The target is a DUF4298 domain-containing protein from Sphingobacterium, or possibly one domain of it. Its binding site is a helical surface that mixes hydrophobic side chains with polar and charged ones.

Target sequence: MKERIDNIIKMEDHLNKLQELVTEVEKMREKWAGAQIDFQELISYYNSSVWRDDVEAYDQGTIPSDVRCGVLSEDAIYNLIVEQHSLAIQLIKTAANILDN

The starting design is a 90-residue minibinder: MIDYDSFIEITLSGKKGELILRLLLKNGKPVGVELVKQPENPSANIAVMLASTGLKSVLFSSAEMAKELAEELKKDKKVKVRIADAEEAN

This is the structural model for those sequences.
Amino acid sequence: MKERIDNIIKMEDHLNKLQELVTEVEKMREKWAGAQIDFQELISYYNSSVWRDDVEAYDQGTIPSDVRCGVLSEDAIYNLIVEQHSLAIQLIKTAANILDN
Amino acid sequence: MIDYDSFIEITLSGKKGELILRLLLKNGKPVGVELVKQPENPSANIAVMLASTGLKSVLFSSAEMAKELAEELKKDKKVKVRIADAEEAN
């Protein structure tokens, strides 16, 4: 009887921890999916002549110094695009591992 | 109805079943995602969710990035990748 109760407690702990983990993954997925419109706007901006014109305005010193312009750096948007692309590939590979196990 | 002329088909197979997704392309650029087959085993539901989410996140990618995705996935032995014209879907 004691061994039965100890095992039930152990399995209940596993259940609770795994339920919490699944909930956290779903929350992060929802946030990421909801951000895709904003990501689309960044990609469109980076690929546009508007981004190039804004970089030129920054280089000429015509943008007020209290405006944060990290988005105008050569690499900031590009690095984010690459990172999201890599994450998408890793999610598909993770799904493959889950199906295999 | 999504207008597309080709697709990248991704097949994931394992003990929990088979998952088949398609990234639909128009002139090489992603325009949609299609769930062709999903496993009946409920233990596979999180895999379906993750793969679908991952693939949908590339819908705003260039044709070059879609081709790169296919090439990177082909390197994984657990993933089958097939590129085909829309006429071959039937």

At the start, the binder's first helix runs past target R29, W32 and Q40, its second helix lies against target H85, I89 and I92, and its strands and loops gather around target L99. All structures and outcomes here come from computation, not from experiments. Each trial makes one or more swaps in the reference, the best binder so far.

## Trial 1: Glycine to tyrosine

Does the G54→Y variant bind the target more tightly than the reference?

Prediction: No, binding is weaker. Binder G54, in the first helix, only grazes target A88 and L91. Tyrosine presses against both and against target W32, but binder L12 and I46 lose hydrophobic contacts farther along the site. The large ring may change how the binder sits.

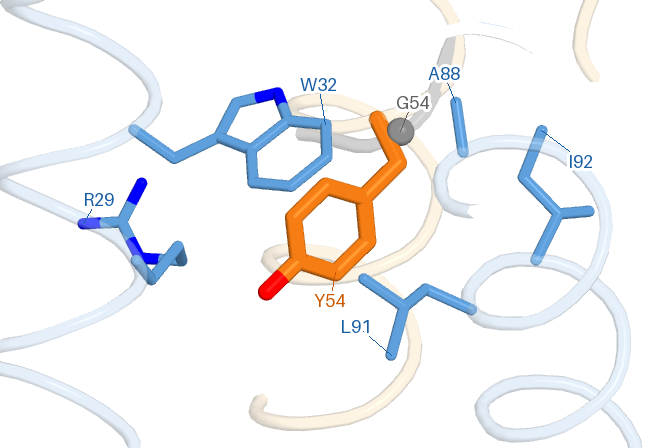
G54→Y near target R29, W32, A88, L91 and I92, with the old side chain gray, the new one orange and target residues blue. These views use one predicted model apiece and draw its polar contacts as dashes; the text follows the consensus of the predictions, so the two can differ.

## Trial 2: Neighbors in the second helix

Imagine a binder that differs from the reference only by E72→R/L73→A. How would its affinity compare?

Prediction: Lower than the reference. Binder R72 stays against target I89 and adds a hydrogen bond to target S86. However, binder positions 73 and 12 both lose their packing with target I92. Uncovering that isoleucine could be the cost, though neither swap is tested alone.

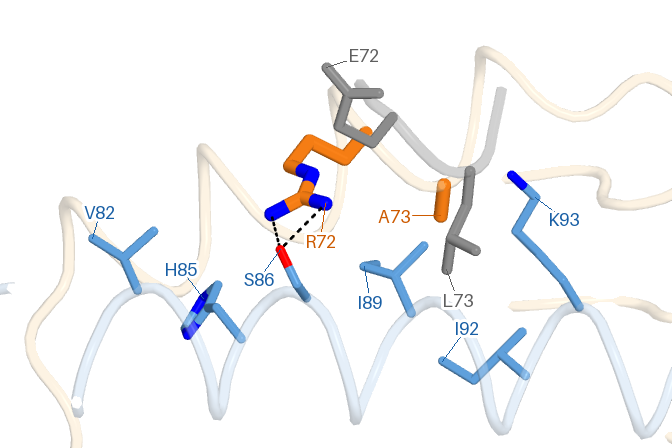
E72→R/L73→A beside target S86, I89, I92 and K93.

## Trial 3: A strand and two loops

Is binding gained or reduced with I10→R/K16→H/A44→M?

Prediction: Greatly reduced. In the reference, binder K16 hydrogen-bonds to the backbone of target I98 and L99, while binder I10 and A44 brush target I92 and L99, respectively. The variant cannot be placed reliably on the target, so its contacts offer no explanation.

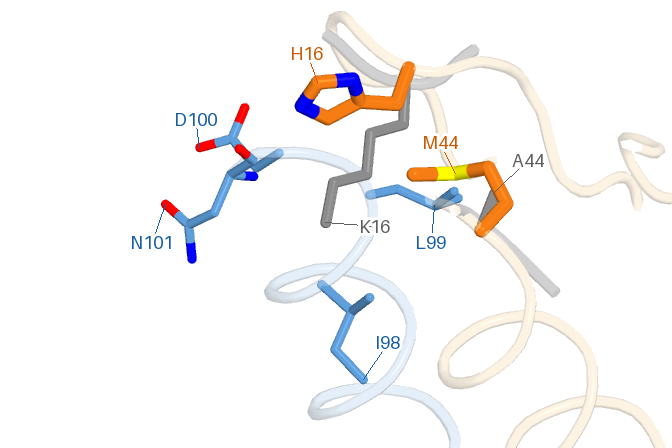
K16→H/A44→M, overlaid on the reference pose, near target I98, L99, D100 and N101.

## Trial 4: Toward the target's C-terminus

Will K16→R/L19→V/D76→S let the binder engage the target more strongly?

Prediction: No, about as strongly. Binder R16 preserves the loop's hydrogen bonds to the target backbone, and V19, in the binder's second strand, still reaches target L99. Binder S76 gives up the aspartate's contact with target K93, which appears dispensable.

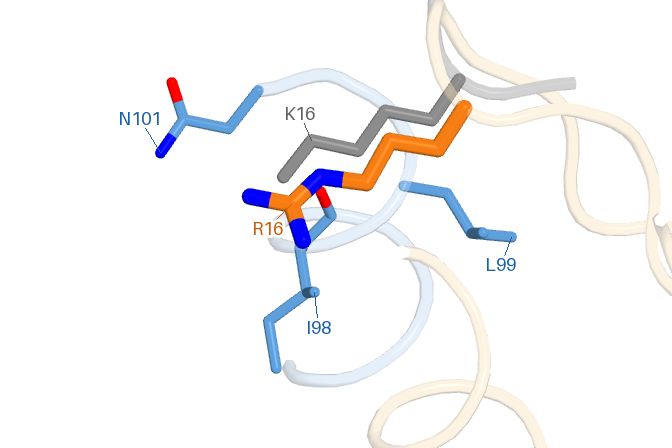
K16→R beside target I98, L99 and N101.

## Trial 5: The first strand and loop positions

Is binding to the target enhanced by L12→M/K15→N/D76→Q?

Prediction: No, it is essentially unaltered. Binder L12 touches target I92, A95, A96 and L99, whereas methionine keeps only A96. Binder N15 retains the backbone bond to target L99 and adds a hydrogen bond to target D100, perhaps compensating. Binder Q76 stays against target K93.

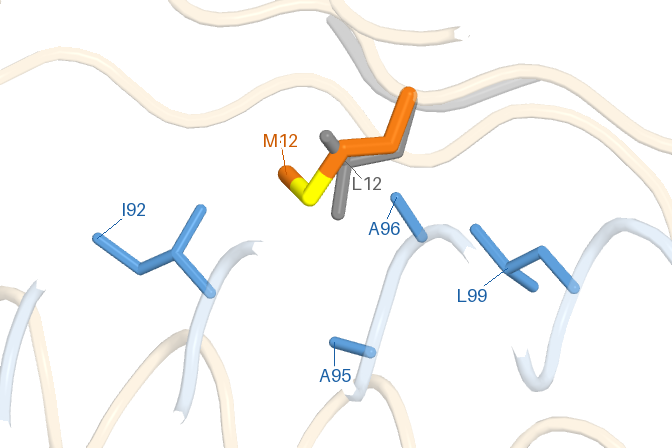
L12→M among target I92, A95, A96 and L99.

## Trial 6: Along the first helix

Does A51→Q/L55→F/F60→M compromise recognition of the target?

Prediction: Yes, severely. Binder Q51 and F55, both larger than the residues they replace, press on target I92, while binder L12 loses touch with it. Binder M60 keeps the phenylalanine's contact with target Q40 but not Q36. Crowding around target I92, or putting a polar amide against it, may be responsible, but the swaps cannot be separated.

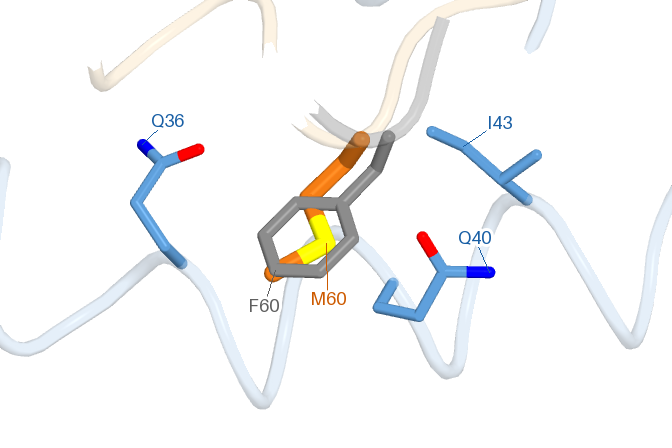
F60→M near target Q36, Q40 and I43.

## Trial 7: Leucine to arginine

Does the L73→R variant bind more tightly than the reference?

Prediction: No, binding is far weaker. Binder L73, in the second helix, rests on target I92, and with arginine no dependable bound structure emerges. A long, charged side chain is probably a poor partner for this hydrophobic spot.

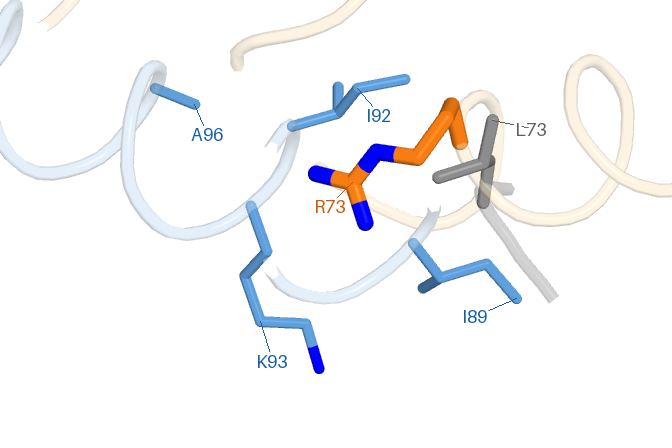
L73→R near target I89, I92, K93 and A96.

## Trial 8: A serine and a lysine

Suppose the reference changes only by S57→A/K78→Y. How would its affinity compare?

Prediction: Roughly unchanged. Binder A57 still lies against target W32, and the hydrogen bond to target Q84 survives because it uses the binder's backbone. In a binder loop, Y78 trades a hydrogen bond to target N97 and a salt bridge with target D100 for simple packing against D100.

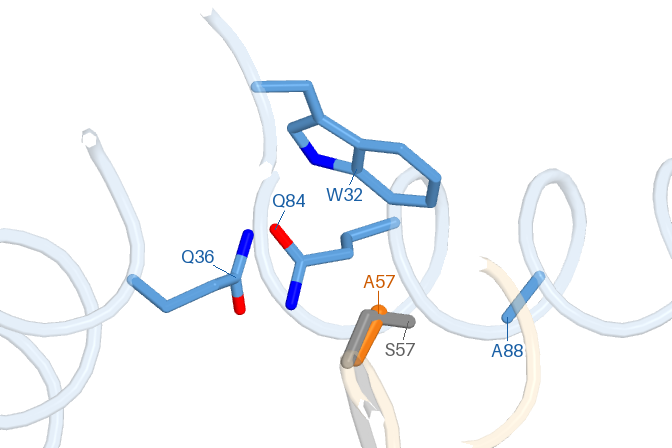
S57→A beside target W32, Q36, Q84 and A88.

## Trial 9: Charges in the loops

Is binding gained or reduced with S13→K/K78→N?

Prediction: Neither; it is about the same. Binder S13 only skims target D100, and lysine there finds no lasting partner. Binder N78 loses the bonds to target N97 and D100. As in the previous trial, these seem to contribute little, perhaps because water competes for them.

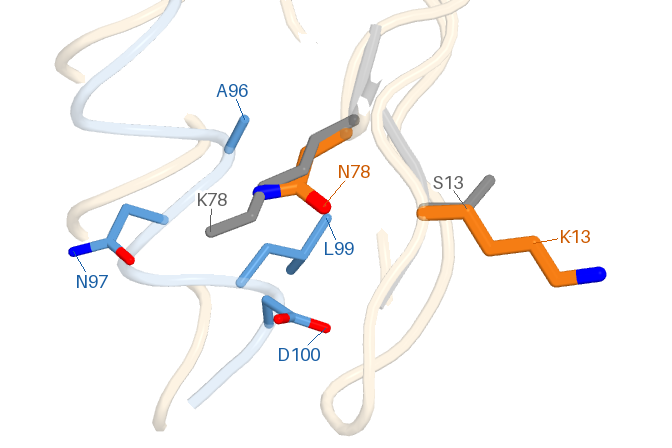
S13→K/K78→N near target A96, N97, L99 and D100.

## Trial 10: Histidine and glutamate

Will F60→H/A63→E make the binder hold the target more strongly?

Prediction: No, about as strongly. Binder H60 drops the phenylalanine's packing with target Q36 but hydrogen-bonds to target Q40, apparently an even trade. Binder position 63, in the second helix, makes no stable contact as either alanine or glutamate.

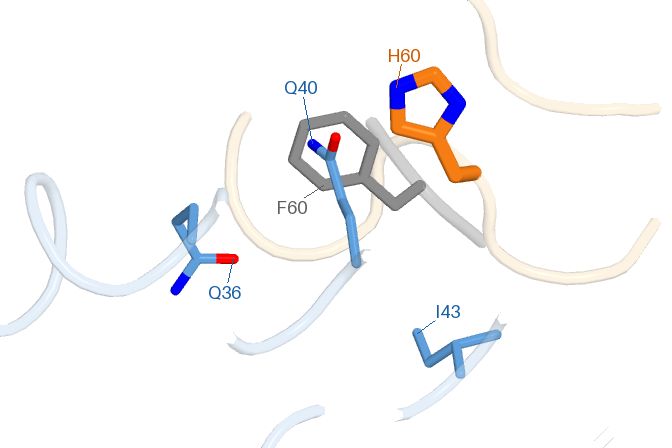
F60→H beside target Q36, Q40 and I43.

## Trial 11: Phenylalanine to valine

Is binding enhanced by F60→V?

Prediction: Yes, it is enhanced. Where phenylalanine lies on target Q36 and Q40, valine meets target F39, Q40 and I43. The compact, branched side chain seems to let this end of the first helix settle against more hydrophobic partners. Next door, binder S61 gains a hydrogen bond to target H85. This variant becomes the reference.

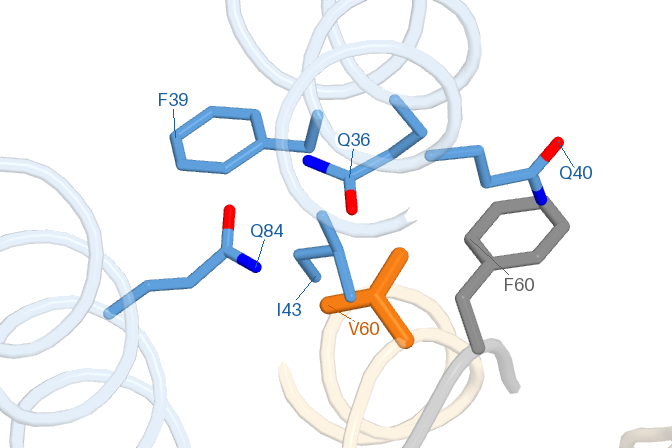
F60→V among target Q36, F39, Q40, I43 and Q84.

## Trial 12: Across both helices

Does G54→V/V58→S/L69→Q compromise recognition of the target?

Prediction: Yes, by a wide margin. Binder V54 contacts target W32, A88, L91 and I92, but binder I10, L12 and L55 all come away from I92. Binder S58 loses the valine's contact with target H85, and binder Q69 keeps leucine's partners, target H85 and I89, with a polar side chain. Both crowding and lost hydrophobic surface could contribute.

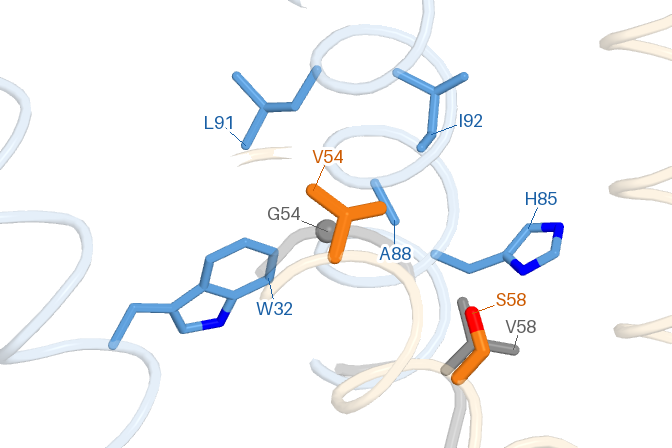
G54→V/V58→S near target W32, H85, A88, L91 and I92.

## Trial 13: Serine to proline

Does the S13→P variant bind more tightly than the reference?

Prediction: No, binding is essentially unchanged. The loop serine has only a glancing contact with target D100, and proline has no consistent one. Binder L19 and K78 pick up packing with target L99 and N97, respectively, to no clear effect.

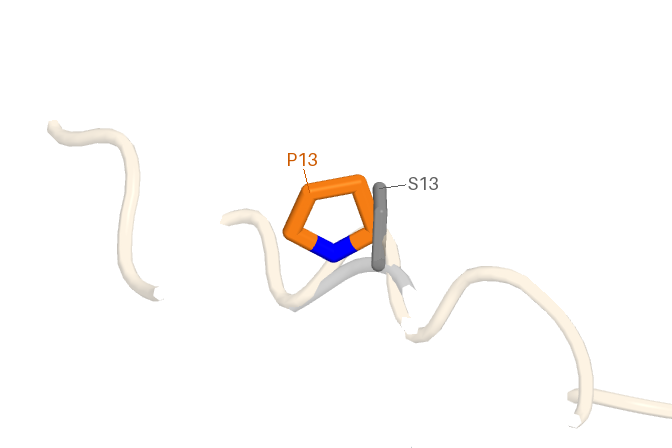
S13→P, with no target residue close enough to be drawn.

## Trial 14: Lysine to arginine

Picture the reference with K15→R as its only change. How would the affinities compare?

Prediction: They are comparable. Either loop residue lies against target D100 and makes a backbone-to-backbone hydrogen bond with target L99. The swap preserves the positive charge, and that bond does not involve the side chain.

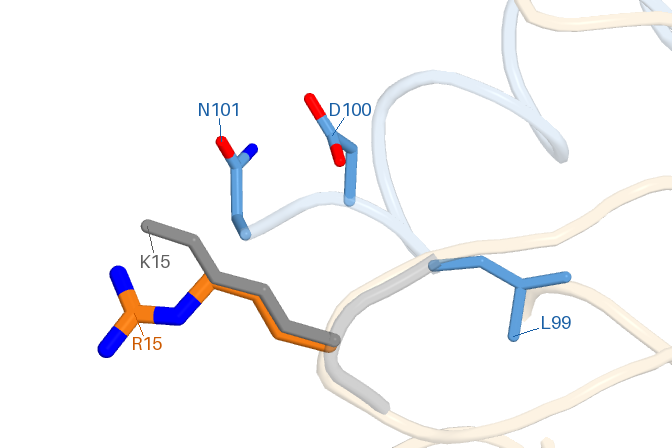
K15→R beside target L99, D100 and N101.

## Trial 15: Alanine and isoleucine

Is binding gained or reduced with G54→A/L73→I?

Prediction: Gained. Binder A54 sets a methyl group against target W32 and A88, which glycine hardly reaches. Binder I73 keeps target I92 and exchanges target K93 for I89, while binder L12 and L55 lose some packing. Alanine may fill a small gap and steady the helix, though its effect is not isolated. Both swaps enter the reference.

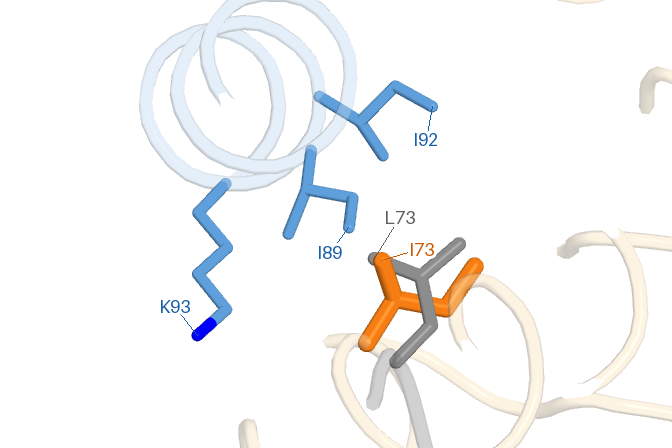
L73→I beside target I89, I92 and K93.

## Trial 16: Loop, strand and helix

Will S13→P/L19→Y/I73→L let the binder engage the target more strongly?

Prediction: Yes, more strongly. Binder P13 now nestles against target A96, L99 and D100, where serine scarcely makes contact, and binder Y19 firms up a faint contact with target L99. Binder L73 returns to target I92 and K93, while binder K15 loses its backbone bond to target L99.

Better coverage of that leucine may explain the gain. Proline alone is neutral in trial 13, so any benefit from it seems to depend on its surroundings. All three swaps are carried forward.

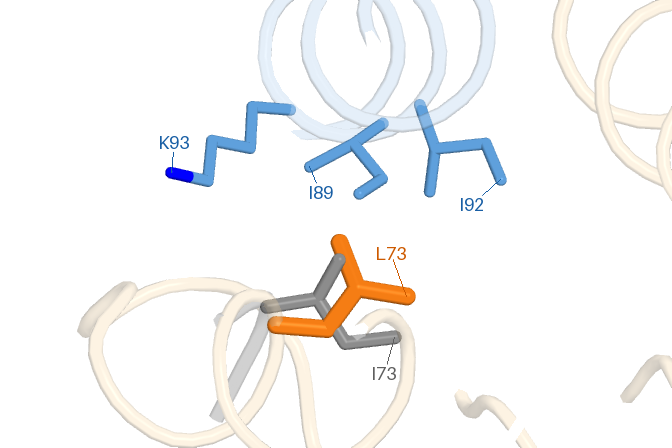
I73→L beside target I89, I92 and K93.

## Trial 17: Glutamate in, glutamate out

Is binding enhanced by A54→E/E68→N?

Prediction: No, it is sharply diminished. Binder E54 puts a carboxylate among alanine's partners, target W32, A88 and I92, and also reaches target L91. Binder N68 turns a marginal contact with target H85 into a hydrogen bond, but binder I46, T53 and V58 lose packing. Burying a charge in nonpolar surroundings is the likelier cause, although the swaps are only tested together.

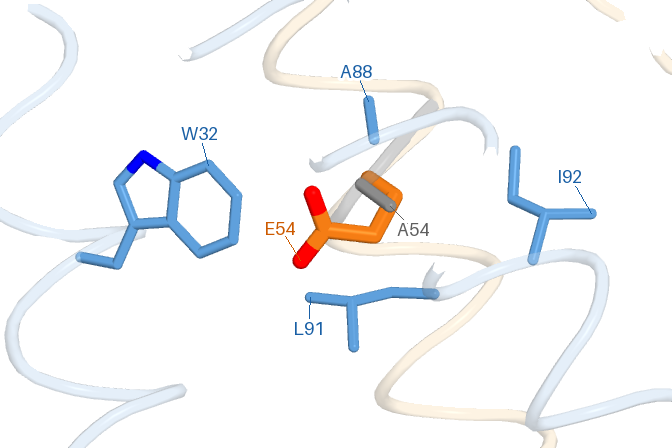
A54→E among target W32, A88, L91 and I92.

## Trial 18: Three helical positions

Does M49→E/T53→I/E72→Y compromise recognition of the target?

Prediction: Yes, recognition suffers. Binder E49 adds a salt bridge to methionine's packing with target R29, but sits near the like charge of target E26. Binder I53 keeps threonine's packing and loses its hydrogen bond to target R29. Binder Y72 touches target I89 as before. Repulsion and the missing bond may outweigh the salt bridge, and the reference stands.

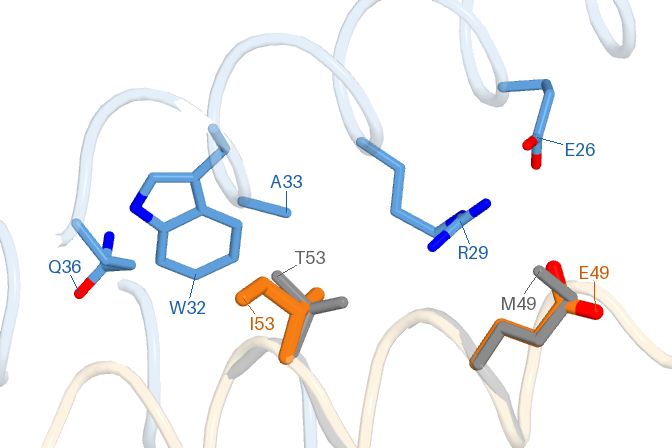
M49→E/T53→I near target E26, R29, W32 and A33.

## What this target wants

The best design is the one from trial 16. It carries S13→P/L19→Y/G54→A/F60→V and is predicted to bind far better than the start.

Final sequence: MIDYDSFIEITLPGKKGEYILRLLLKNGKPVGVELVKQPENPSANIAVMLASTALKSVLVSSAEMAKELAEELKKDKKVKVRIADAEEAN

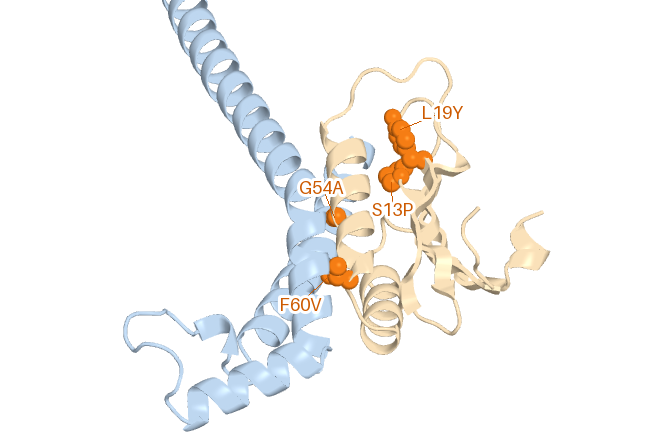
The final complex, with the target pale blue, the binder pale orange and side chains that differ from the start as orange spheres.

The predictions favor compact, nonpolar side chains at two points on the binder's first helix. Valine at 60, facing target F39 and I43, is the one gain traced to a single swap. Alanine appears to suit 54, against target W32 and A88. Tyrosine there does worse, and combinations containing valine or glutamate do far worse. Nearby, the favored binder keeps M49 and the hydrogen-bonding T53 against target R29.

They also favor hydrophobic cover from target H85 through I92 to L99. Binder V58, M65 and L69 meet target H85, and binder L55 and L73 meet target I92. Position 73 accepts leucine or isoleucine, but not arginine. Binder L12, P13, Y19, A47 and V48 surround target L99.

Binder positions 15, 57, 63, 76 and 78 tolerate the swaps tried, with little predicted change. The predictions argue against bulk or charge at binder 54 and against crowding or uncovering target I92. An added hydrogen bond or salt bridge is no guarantee, since several variants gain one and are still predicted to bind more weakly.